The starting design is an antibody Fv set against the OCT domain of the GTPase Obg from Pseudothermotoga lettingae. Its light chain lies mainly along a target helix, while its heavy chain covers neighboring strands.

Target: TKIEERFDFEIKKTQDGFEICGEQIDKWLSRYSLEQKDALERFLDTLERNGLSEKLKQMGAHDGDTVWIGQYSFEYKE

Starting design: VH: QVQLVQSGAEVKKPGASVKVSCKASGYTSTSYAINWMRQAPGQGLEWMGWIYASNGATTYADKFQGRVTFTLDTSISTAYMELSRLRSDDTAVYYCARVRRGLLAIVFDYWGQGTLVTVSS VL: DVVMTQSPLSLPVTLGQPASISCRSSQSLLTEKGNNYLHWYLQKPGQSPQLLIYLVSKRASGVPDRFSGSGSGTDFTLKISRVEAEDVGVYYCMQDSYLPYTFGQGTKLEIK

Predicted starting complex, target first:
Amino acid sequence: TKIEERFDFEIKKTQDGFEICGEQIDKWLSRYSLEQKDALERFLDTLERNGLSEKLKQMGAHDGDTVWIGQYSFEYKE
Amino acid sequence: QVQLVQSGAEVKKPGASVKVSCKASGYTSTSYAINWMRQAPGQGLEWMGWIYASNGATTYADKFQGRVTFTLDTSISTAYMELSRLRSDDTAVYYCARVRRGLLAIVFDYWGQGTLVTVSS
Amino acid sequence: DVVMTQSPLSLPVTLGQPASISCRSSQSLLTEKGNNYLHWYLQKPGQSPQLLIYLVSKRASGVPDRFSGSGSGTDFTLKISRVEAEDVGVYYCMQDSYLPYTFGQGTKLEIK
């Protein structure tokens, strides 16, 4: 049975909210240049499918908390 | 209160470089981007690029690639823009601006007061 | 680069009358999720630009409700229901759907 690789990311709690980070995050940010907002929106959907909201909730995130990914940010929603 | 205070006006000759500072105060987050724009006399706004405070990553508009450098000194909350090999058409007011947090959109909610750079022979 | 084209470039208006500014982009700013990354700034005489409207129609803090924005895709409009003296300045639309981020050429609003 073949074990599929997970898309790995980490979440750090910061003074101002939460930061999505990790080696695969850094690779994506540098690879895609972020030329189109569509690409960023799709990447966030991928993180969601890989448990982003669940990890944020486990770390104590509430509605309206700021979540950072590179230079971008958005608000957490339960 | 959030403020972005820029360095004073500069007069330069063609071929020189200029370094404009932008000191941030009134917020404590290190997770933000500072964008740079310019505005030639009587003309519109032009985006030059940004620097991300957390890791120093930069993006430059292609027009300025190779001539502009953005840096940070986080110990004094100051961003810098250096433009080299100046030409007369680089005469403009240069602005720094902060991206509003909590939106994927890049919107500038606070702007510096602007720095006039005049390039003349 | 996405070209942002504003119309008119000069807009003299009588106090108390409505004003309308058009902004057209050379590429659609609408994403698959339905977001349009289009914003409006006002630069009053002698001042830095200030955010007026973001994400097409959302008013920035302190912006009166006589300002409204609309549009989608390639065509966007800023409206002022009743122009006041403090509304004088140059209005810019701006997009961040694509790098480089680009501004329209500006619309100078004046009281005639």

All structures and binding effects here are predicted by a model, and none is an experimental measurement. Numbering is sequential along each chain, with no antibody scheme. Binder residues are labeled heavy or light, and the rest are the target's.

Heavy Leu104, in CDR-H3, rests against Leu44 and Phe74 while its backbone hydrogen-bonds to Lys37 and Ser73. Heavy Trp50 and heavy Tyr52 cover the stretch from Gly70 to Tyr72. On the helix, light Thr31, Asn35 and Tyr37 hydrogen-bond to the target's Glu41, flanked by salt bridges from light Lys33 to Asp45 and light Asp96 to Lys37. This design is the first reference, the running best against which a mutant is judged.

## Mutant 1: heavy 31, 32 and 52

Aspartate in place of heavy Ser31, isoleucine in place of heavy Tyr32 and asparagine in place of heavy Tyr52 leave computed binding about level. The aspartate adds a hydrogen bond to Thr14, the isoleucine only grazes Trp68, and the asparagine preserves the bond to Gly70's backbone. Light-chain packing against Glu35 and Gln36 disappears, perhaps offsetting the gains.

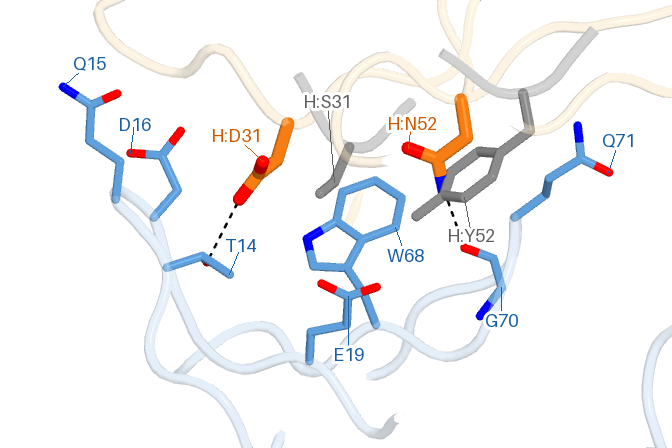
Heavy Tyr52 to asparagine and heavy Ser31 to aspartate, with old side chains gray, new ones orange, and target residues including Thr14, Trp68 and Gly70 blue. The close-ups each come from a single predicted structure, whose polar contacts are dashed; the text counts only contacts that most of the models share.

## Mutant 2: histidine at light 99

With histidine in place of light Leu99, the design ranks about the same. Contact with Glu35 gives way to a hydrogen bond to Ser33's backbone, apparently an even trade.

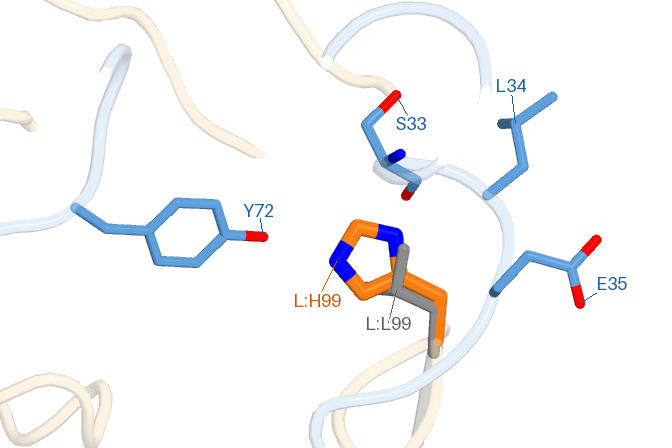
Light Leu99 to histidine, beside Ser33, Leu34 and Glu35.

## Mutant 3: leucine at light 97

Leucine in place of light Ser97 makes little difference to the ranking. This position holds Lys37 backbone to backbone, a bond that survives the swap. The leucine also leans on Lys37, but light Thr31 stops doing so.

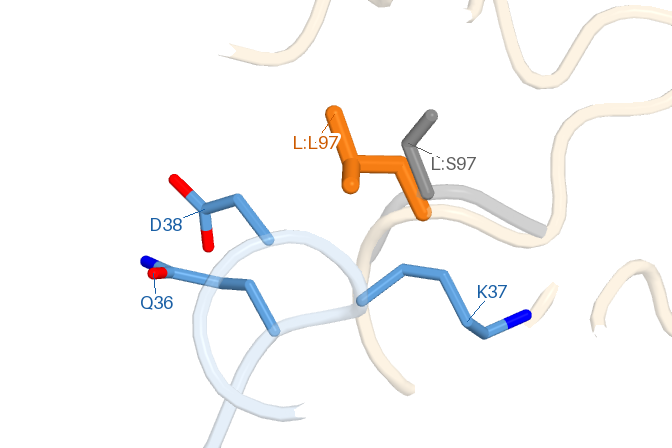
Light Ser97 to leucine, near Gln36, Lys37 and Asp38.

## Mutant 4: tyrosine at light 99

Tyrosine in place of light Leu99 gives a comparable predicted binder. It stays against Glu35 and adds a bond between their backbones, with no evident benefit.

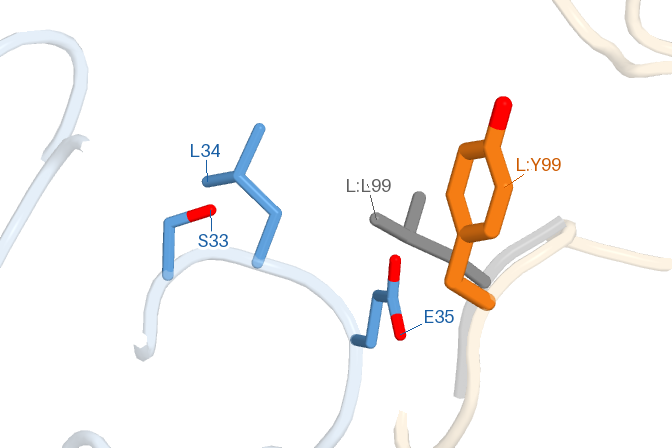
Light Leu99 to tyrosine, with Ser33, Leu34 and Glu35.

## Mutant 5: aspartate at light 37

Aspartate in place of light Tyr37 is predicted to destabilize the complex. The tyrosine lies against Lys37 and Glu41 and hydrogen-bonds to the latter. Aspartate forms a salt bridge with Lys37 but lets go of Glu41. Losing the ring and bringing negative charge near a glutamate probably outweighs the new bridge.

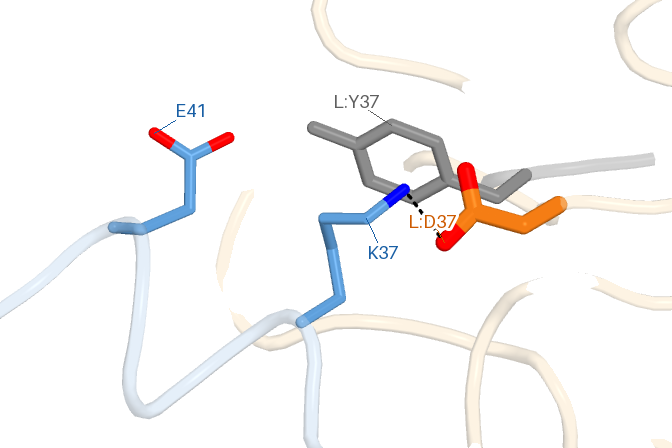
Light Tyr37 to aspartate, beside Lys37 and Glu41.

## Mutant 6: heavy 102 and 103, light 32

With tyrosine in place of heavy Gly102, asparagine in place of heavy Leu103 and glutamine in place of light Glu32, computed binding goes down sharply. The glycine's backbone bond to Ser73 is lost, the tyrosine reaches Lys77, and the antibody shifts on the target. The asparagine finds no lasting partner, while the glutamine still holds Asp38. CDR-H3 may lack room for a ring here, though no swap is tested alone.

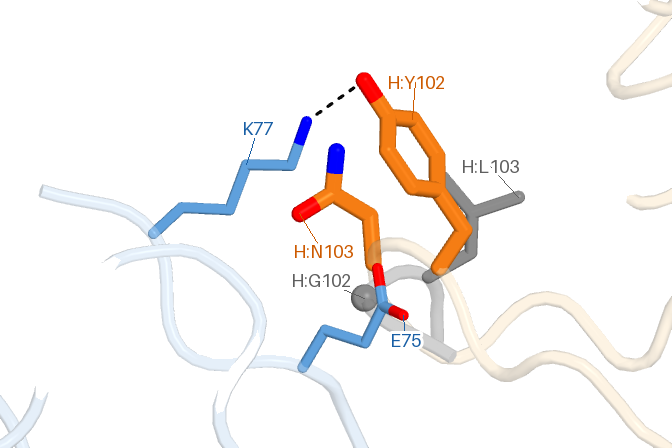
Heavy Gly102 to tyrosine and heavy Leu103 to asparagine near Glu75 and Lys77, with the old binder overlaid on the new pose.

## Mutant 7: heavy 102 and 104, light 35

Leucine in place of heavy Gly102, serine in place of heavy Leu104 and lysine in place of light Asn35 make a far poorer predicted binder. Its placement is too uncertain to read new contacts. Plausible costs include the glycine's flexibility, the original leucine's hydrophobic fit against Leu44 and Phe74, and the asparagine's bond to Glu41.

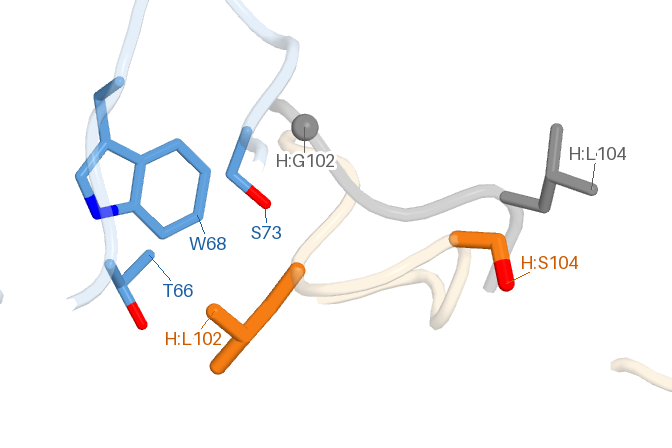
Heavy Leu104 to serine and heavy Gly102 to leucine near Thr66, Trp68 and Ser73, with the old binder overlaid on the new pose.

## Mutant 8: threonine at heavy 103

Threonine in place of heavy Leu103 is predicted to stabilize the complex, and this mutant becomes the reference. The leucine only brushes Ser73 and Phe74, whereas the threonine pairs its backbone with that of Ser73. Threonine's branched side chain favors extended backbones, which may help the loop line up with the target strand.

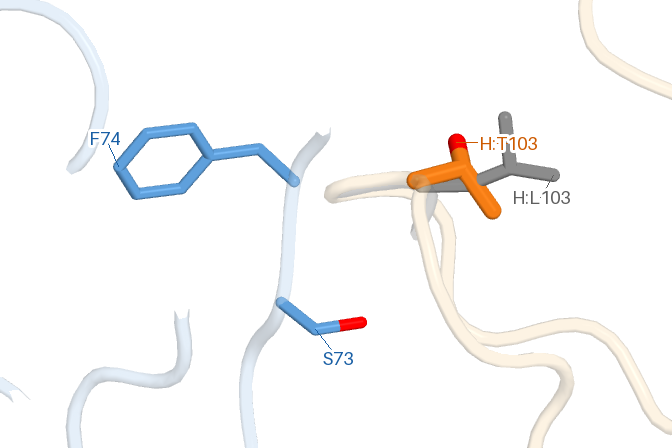
Heavy Leu103 to threonine, beside Ser73 and Phe74.

## Mutant 9: asparagine at heavy 31

The ranking holds steady with asparagine in place of heavy Ser31. Either residue sits against Trp68. Elsewhere, heavy Thr28 gains a backbone bond to Gln15, while heavy Arg101 loses its bonds to Asp16 and Thr66.

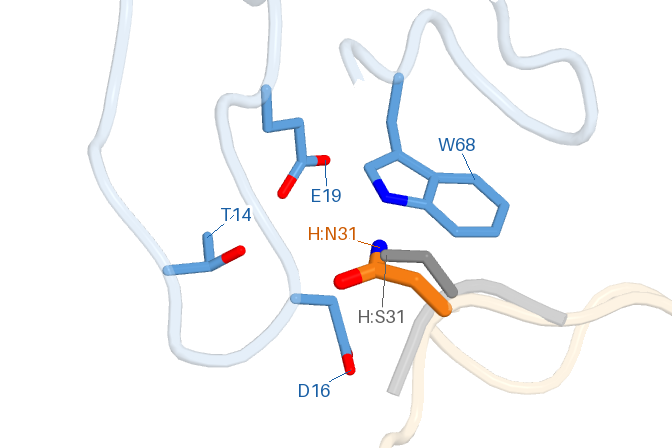
Heavy Ser31 to asparagine, near Asp16 and Trp68.

## Mutant 10: phenylalanine at light 37

Phenylalanine in place of light Tyr37 leaves computed binding essentially unchanged. The hydrogen bond to Glu41 goes, but the ring contacts both Lys37 and Glu41. Set beside the aspartate result, this suggests that the ring matters more than its hydroxyl.

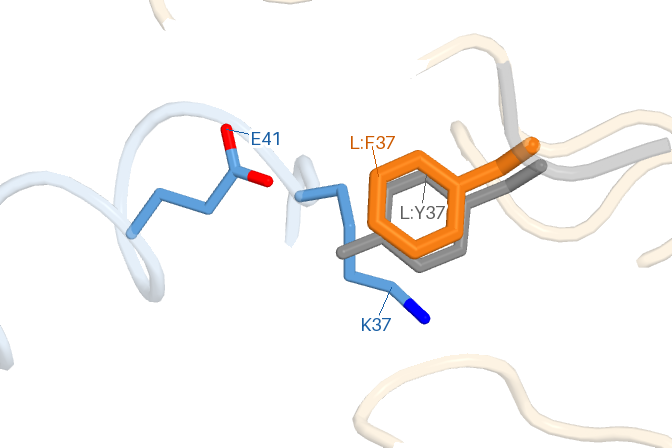
Light Tyr37 to phenylalanine, with Lys37 and Glu41.

## Mutant 11: isoleucine at heavy 101

Isoleucine in place of heavy Arg101 ranks level with the reference. It gives up hydrogen bonds to Thr66 and the Asp16 backbone but still covers Thr66 and Trp68. Nonpolar contact seems sufficient here.

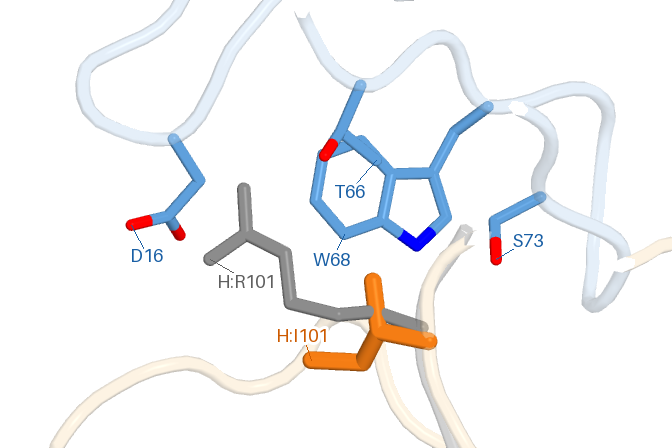
Heavy Arg101 to isoleucine, near Asp16, Thr66 and Trp68.

## Mutant 12: serine at heavy 33

Serine in place of heavy Ala33 has little effect on predicted stability. The alanine scarcely reaches Gln71, and the added hydroxyl finds no regular partner on the target.

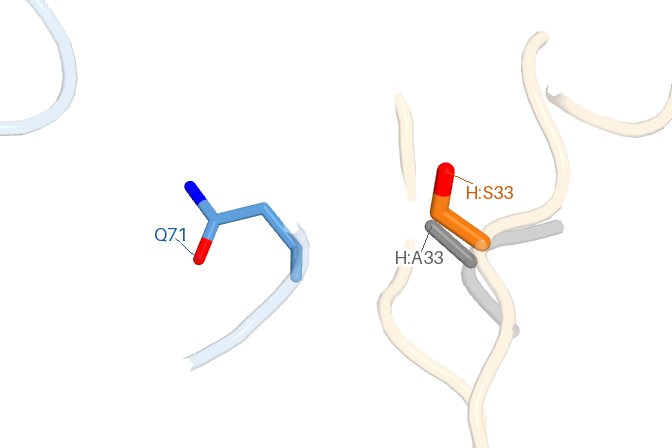
Heavy Ala33 to serine, shown with Gln71.

## Mutant 13: heavy 99, light 37 and 97

This mutant has lysine in place of heavy Val99, proline in place of light Tyr37 and alanine in place of light Ser97, and it ranks far lower. The lysine gains a bond to Ser73, and the alanine keeps the backbone bond to Lys37. Proline loses the bond to Glu41, and CDR-H3 loses packing against Leu40 and Tyr72. The missing aromatic ring, proline's rigid backbone or the new charge could each contribute.

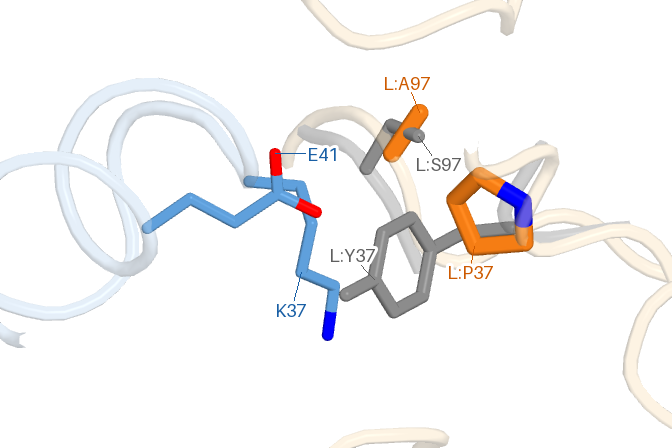
Light Ser97 to alanine and light Tyr37 to proline, beside Lys37 and Glu41.

## Mutant 14: heavy 101 and 106, light 99

Alanine in place of heavy Arg101, asparagine in place of heavy Ile106 and glycine in place of light Leu99 yield a similar predicted binder. The alanine retains only Trp68. The asparagine trades Tyr72 packing for a hydrogen bond to Glu35, and the glycine trades Leu34 packing for a backbone bond to that same glutamate. New polar contacts may make up for the lost ones.

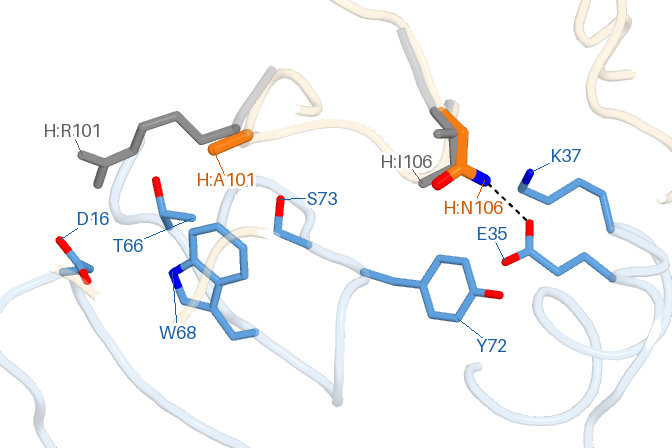
Heavy Arg101 to alanine and heavy Ile106 to asparagine, with Glu35, Trp68 and Tyr72.

## Mutant 15: heavy 31 and 32, light 99

With asparagine in place of heavy Ser31, histidine in place of heavy Tyr32 and glycine in place of light Leu99, the design ranks slightly higher, and all three swaps join the reference. The asparagine keeps Trp68 and adds a bond to Asp16. The histidine settles against Trp68, where the tyrosine has no consistent contact, and the glycine largely withdraws from Leu34. The asparagine alone is neutral in mutant 9, so the small gain probably involves the other swaps or the combination.

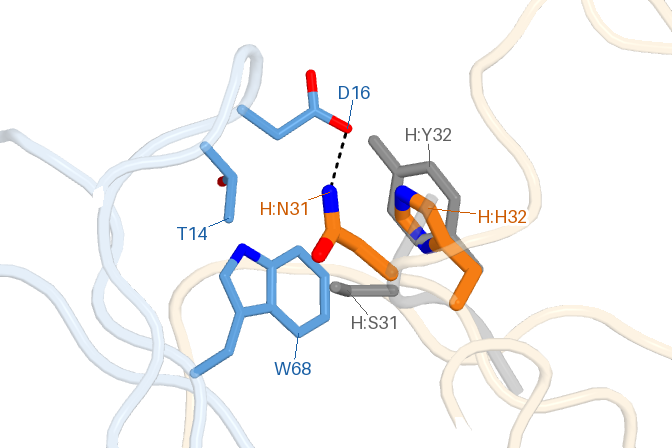
Heavy Ser31 to asparagine and heavy Tyr32 to histidine, near Asp16 and Trp68.

## Mutant 16: lysine at heavy 54

Computed binding goes up slightly with lysine in place of heavy Ser54, and the swap is carried forward. Serine hardly reaches Glu19, but the longer, positive lysine forms a salt bridge with it. The like charge of nearby Lys12 may limit the benefit.

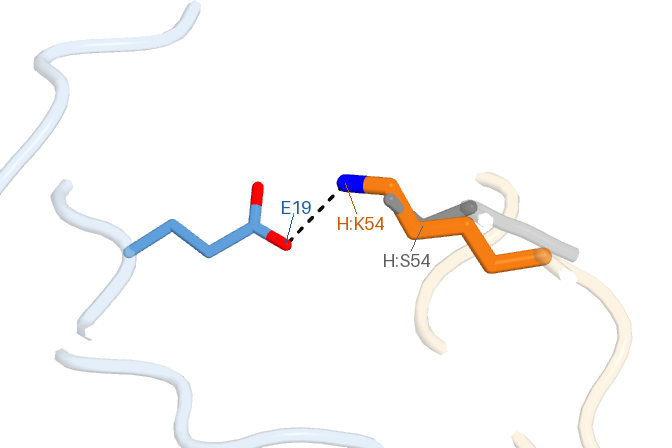
Heavy Ser54 to lysine, beside Glu19.

## Mutant 17: alanine at light 97

Alanine in place of light Ser97 ranks on a par with the reference. As with leucine, the backbone bond to Lys37 persists, so the serine hydroxyl appears dispensable.

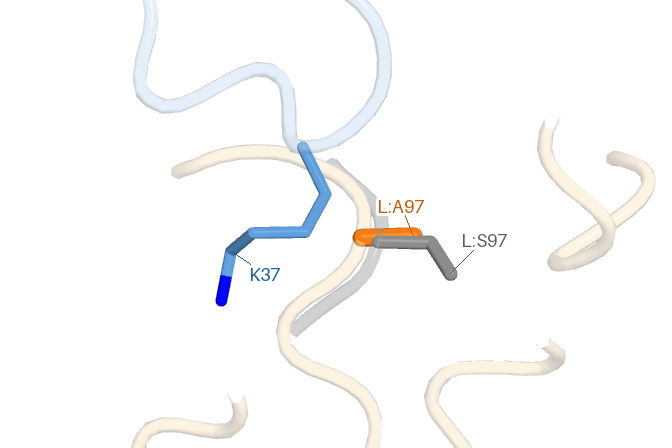
Light Ser97 to alanine, next to Lys37.

## Mutant 18: heavy 50 and 105, light 31

Asparagine in place of heavy Trp50, glutamate in place of heavy Ala105 and arginine in place of light Thr31 are predicted to destabilize the complex severely. The antibody moves, and the tryptophan's contacts with Gln71 and Tyr72 give way to asparagine touching the target's Tyr32. The arginine forms a salt bridge with Asp38 but loses Glu41, while the new glutamate has no steady target partner. Disturbing aromatic packing and the helix contacts together may explain the drop.

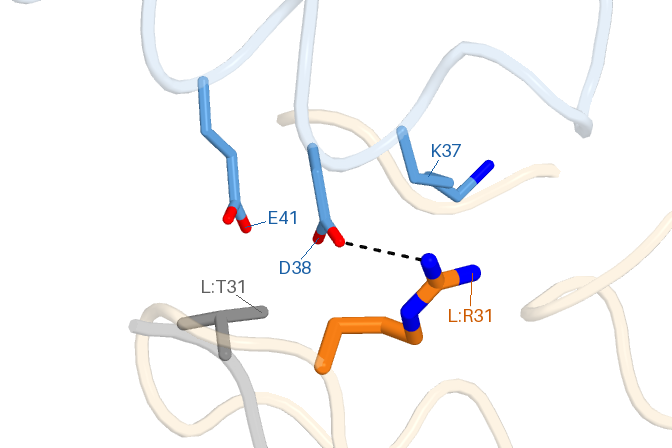
Light Thr31 to arginine, with Lys37, Asp38 and Glu41.

## Mutant 19: heavy 53 and 106, light 97

Valine in place of heavy Ala53, asparagine in place of heavy Ile106 and alanine in place of light Ser97 barely move the ranking. Heavy position 53 stays off the target, and the light-chain backbone bond to Lys37 remains. The asparagine only skims Tyr72, again suggesting that the isoleucine's packing can be spared.

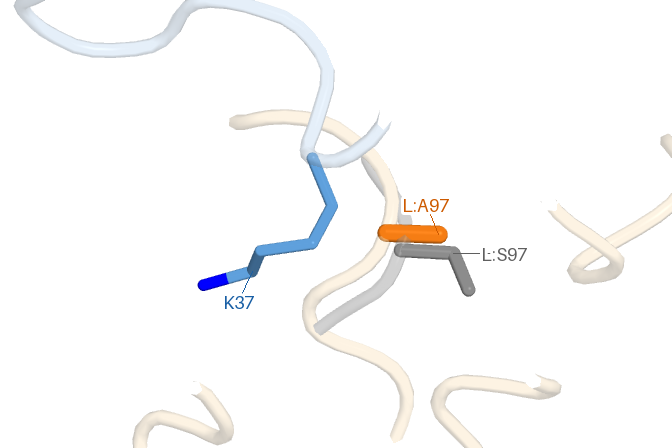
Light Ser97 to alanine, shown with Lys37.

## What this target wants

The best design is mutant 16, which ranks far better than the start. It carries heavy Asn31, His32, Lys54 and Thr103, plus light Gly99.

Final design: VH: QVQLVQSGAEVKKPGASVKVSCKASGYTSTNHAINWMRQAPGQGLEWMGWIYAKNGATTYADKFQGRVTFTLDTSISTAYMELSRLRSDDTAVYYCARVRRGTLAIVFDYWGQGTLVTVSS VL: DVVMTQSPLSLPVTLGQPASISCRSSQSLLTEKGNNYLHWYLQKPGQSPQLLIYLVSKRASGVPDRFSGSGSGTDFTLKISRVEAEDVGVYYCMQDSYGPYTFGQGTKLEIK

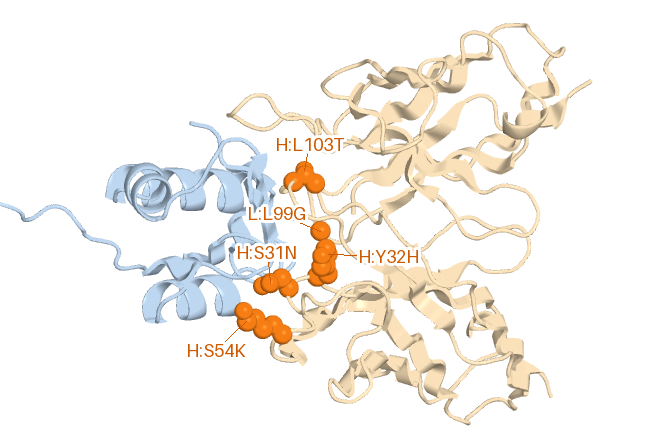
The final complex, with the target pale blue, the binder pale orange and side chains that differ from the start as orange spheres.

The predictions favor a CDR-H3 that pairs its backbone with Ser73, using glycine at heavy 102, threonine at heavy 103 and a hydrophobic heavy Leu104 against Leu40, Leu44 and Phe74. The threonine is the clearest single gain. Along the helix, they favor an aromatic ring at light 37, with small polar partners for Glu41 at light 31 and 35 and complementary charges at light 33 and 96.

The best-ranked designs also keep heavy Trp50 against Gln71 and Tyr72. Smaller predicted gains come from a positive charge at heavy 54 and from the combined swaps at heavy 31, heavy 32 and light 99. Light 97 and 99 and heavy 101 and 106 tolerate quite different side chains.

The predictions argue against aspartate at light 37. They also caution against bulk at heavy 102, small polar residues at heavy 50 or 104, proline at light 37, and new charges at heavy 99 or 105 or light 31 or 35, although those warnings rest on combined swaps.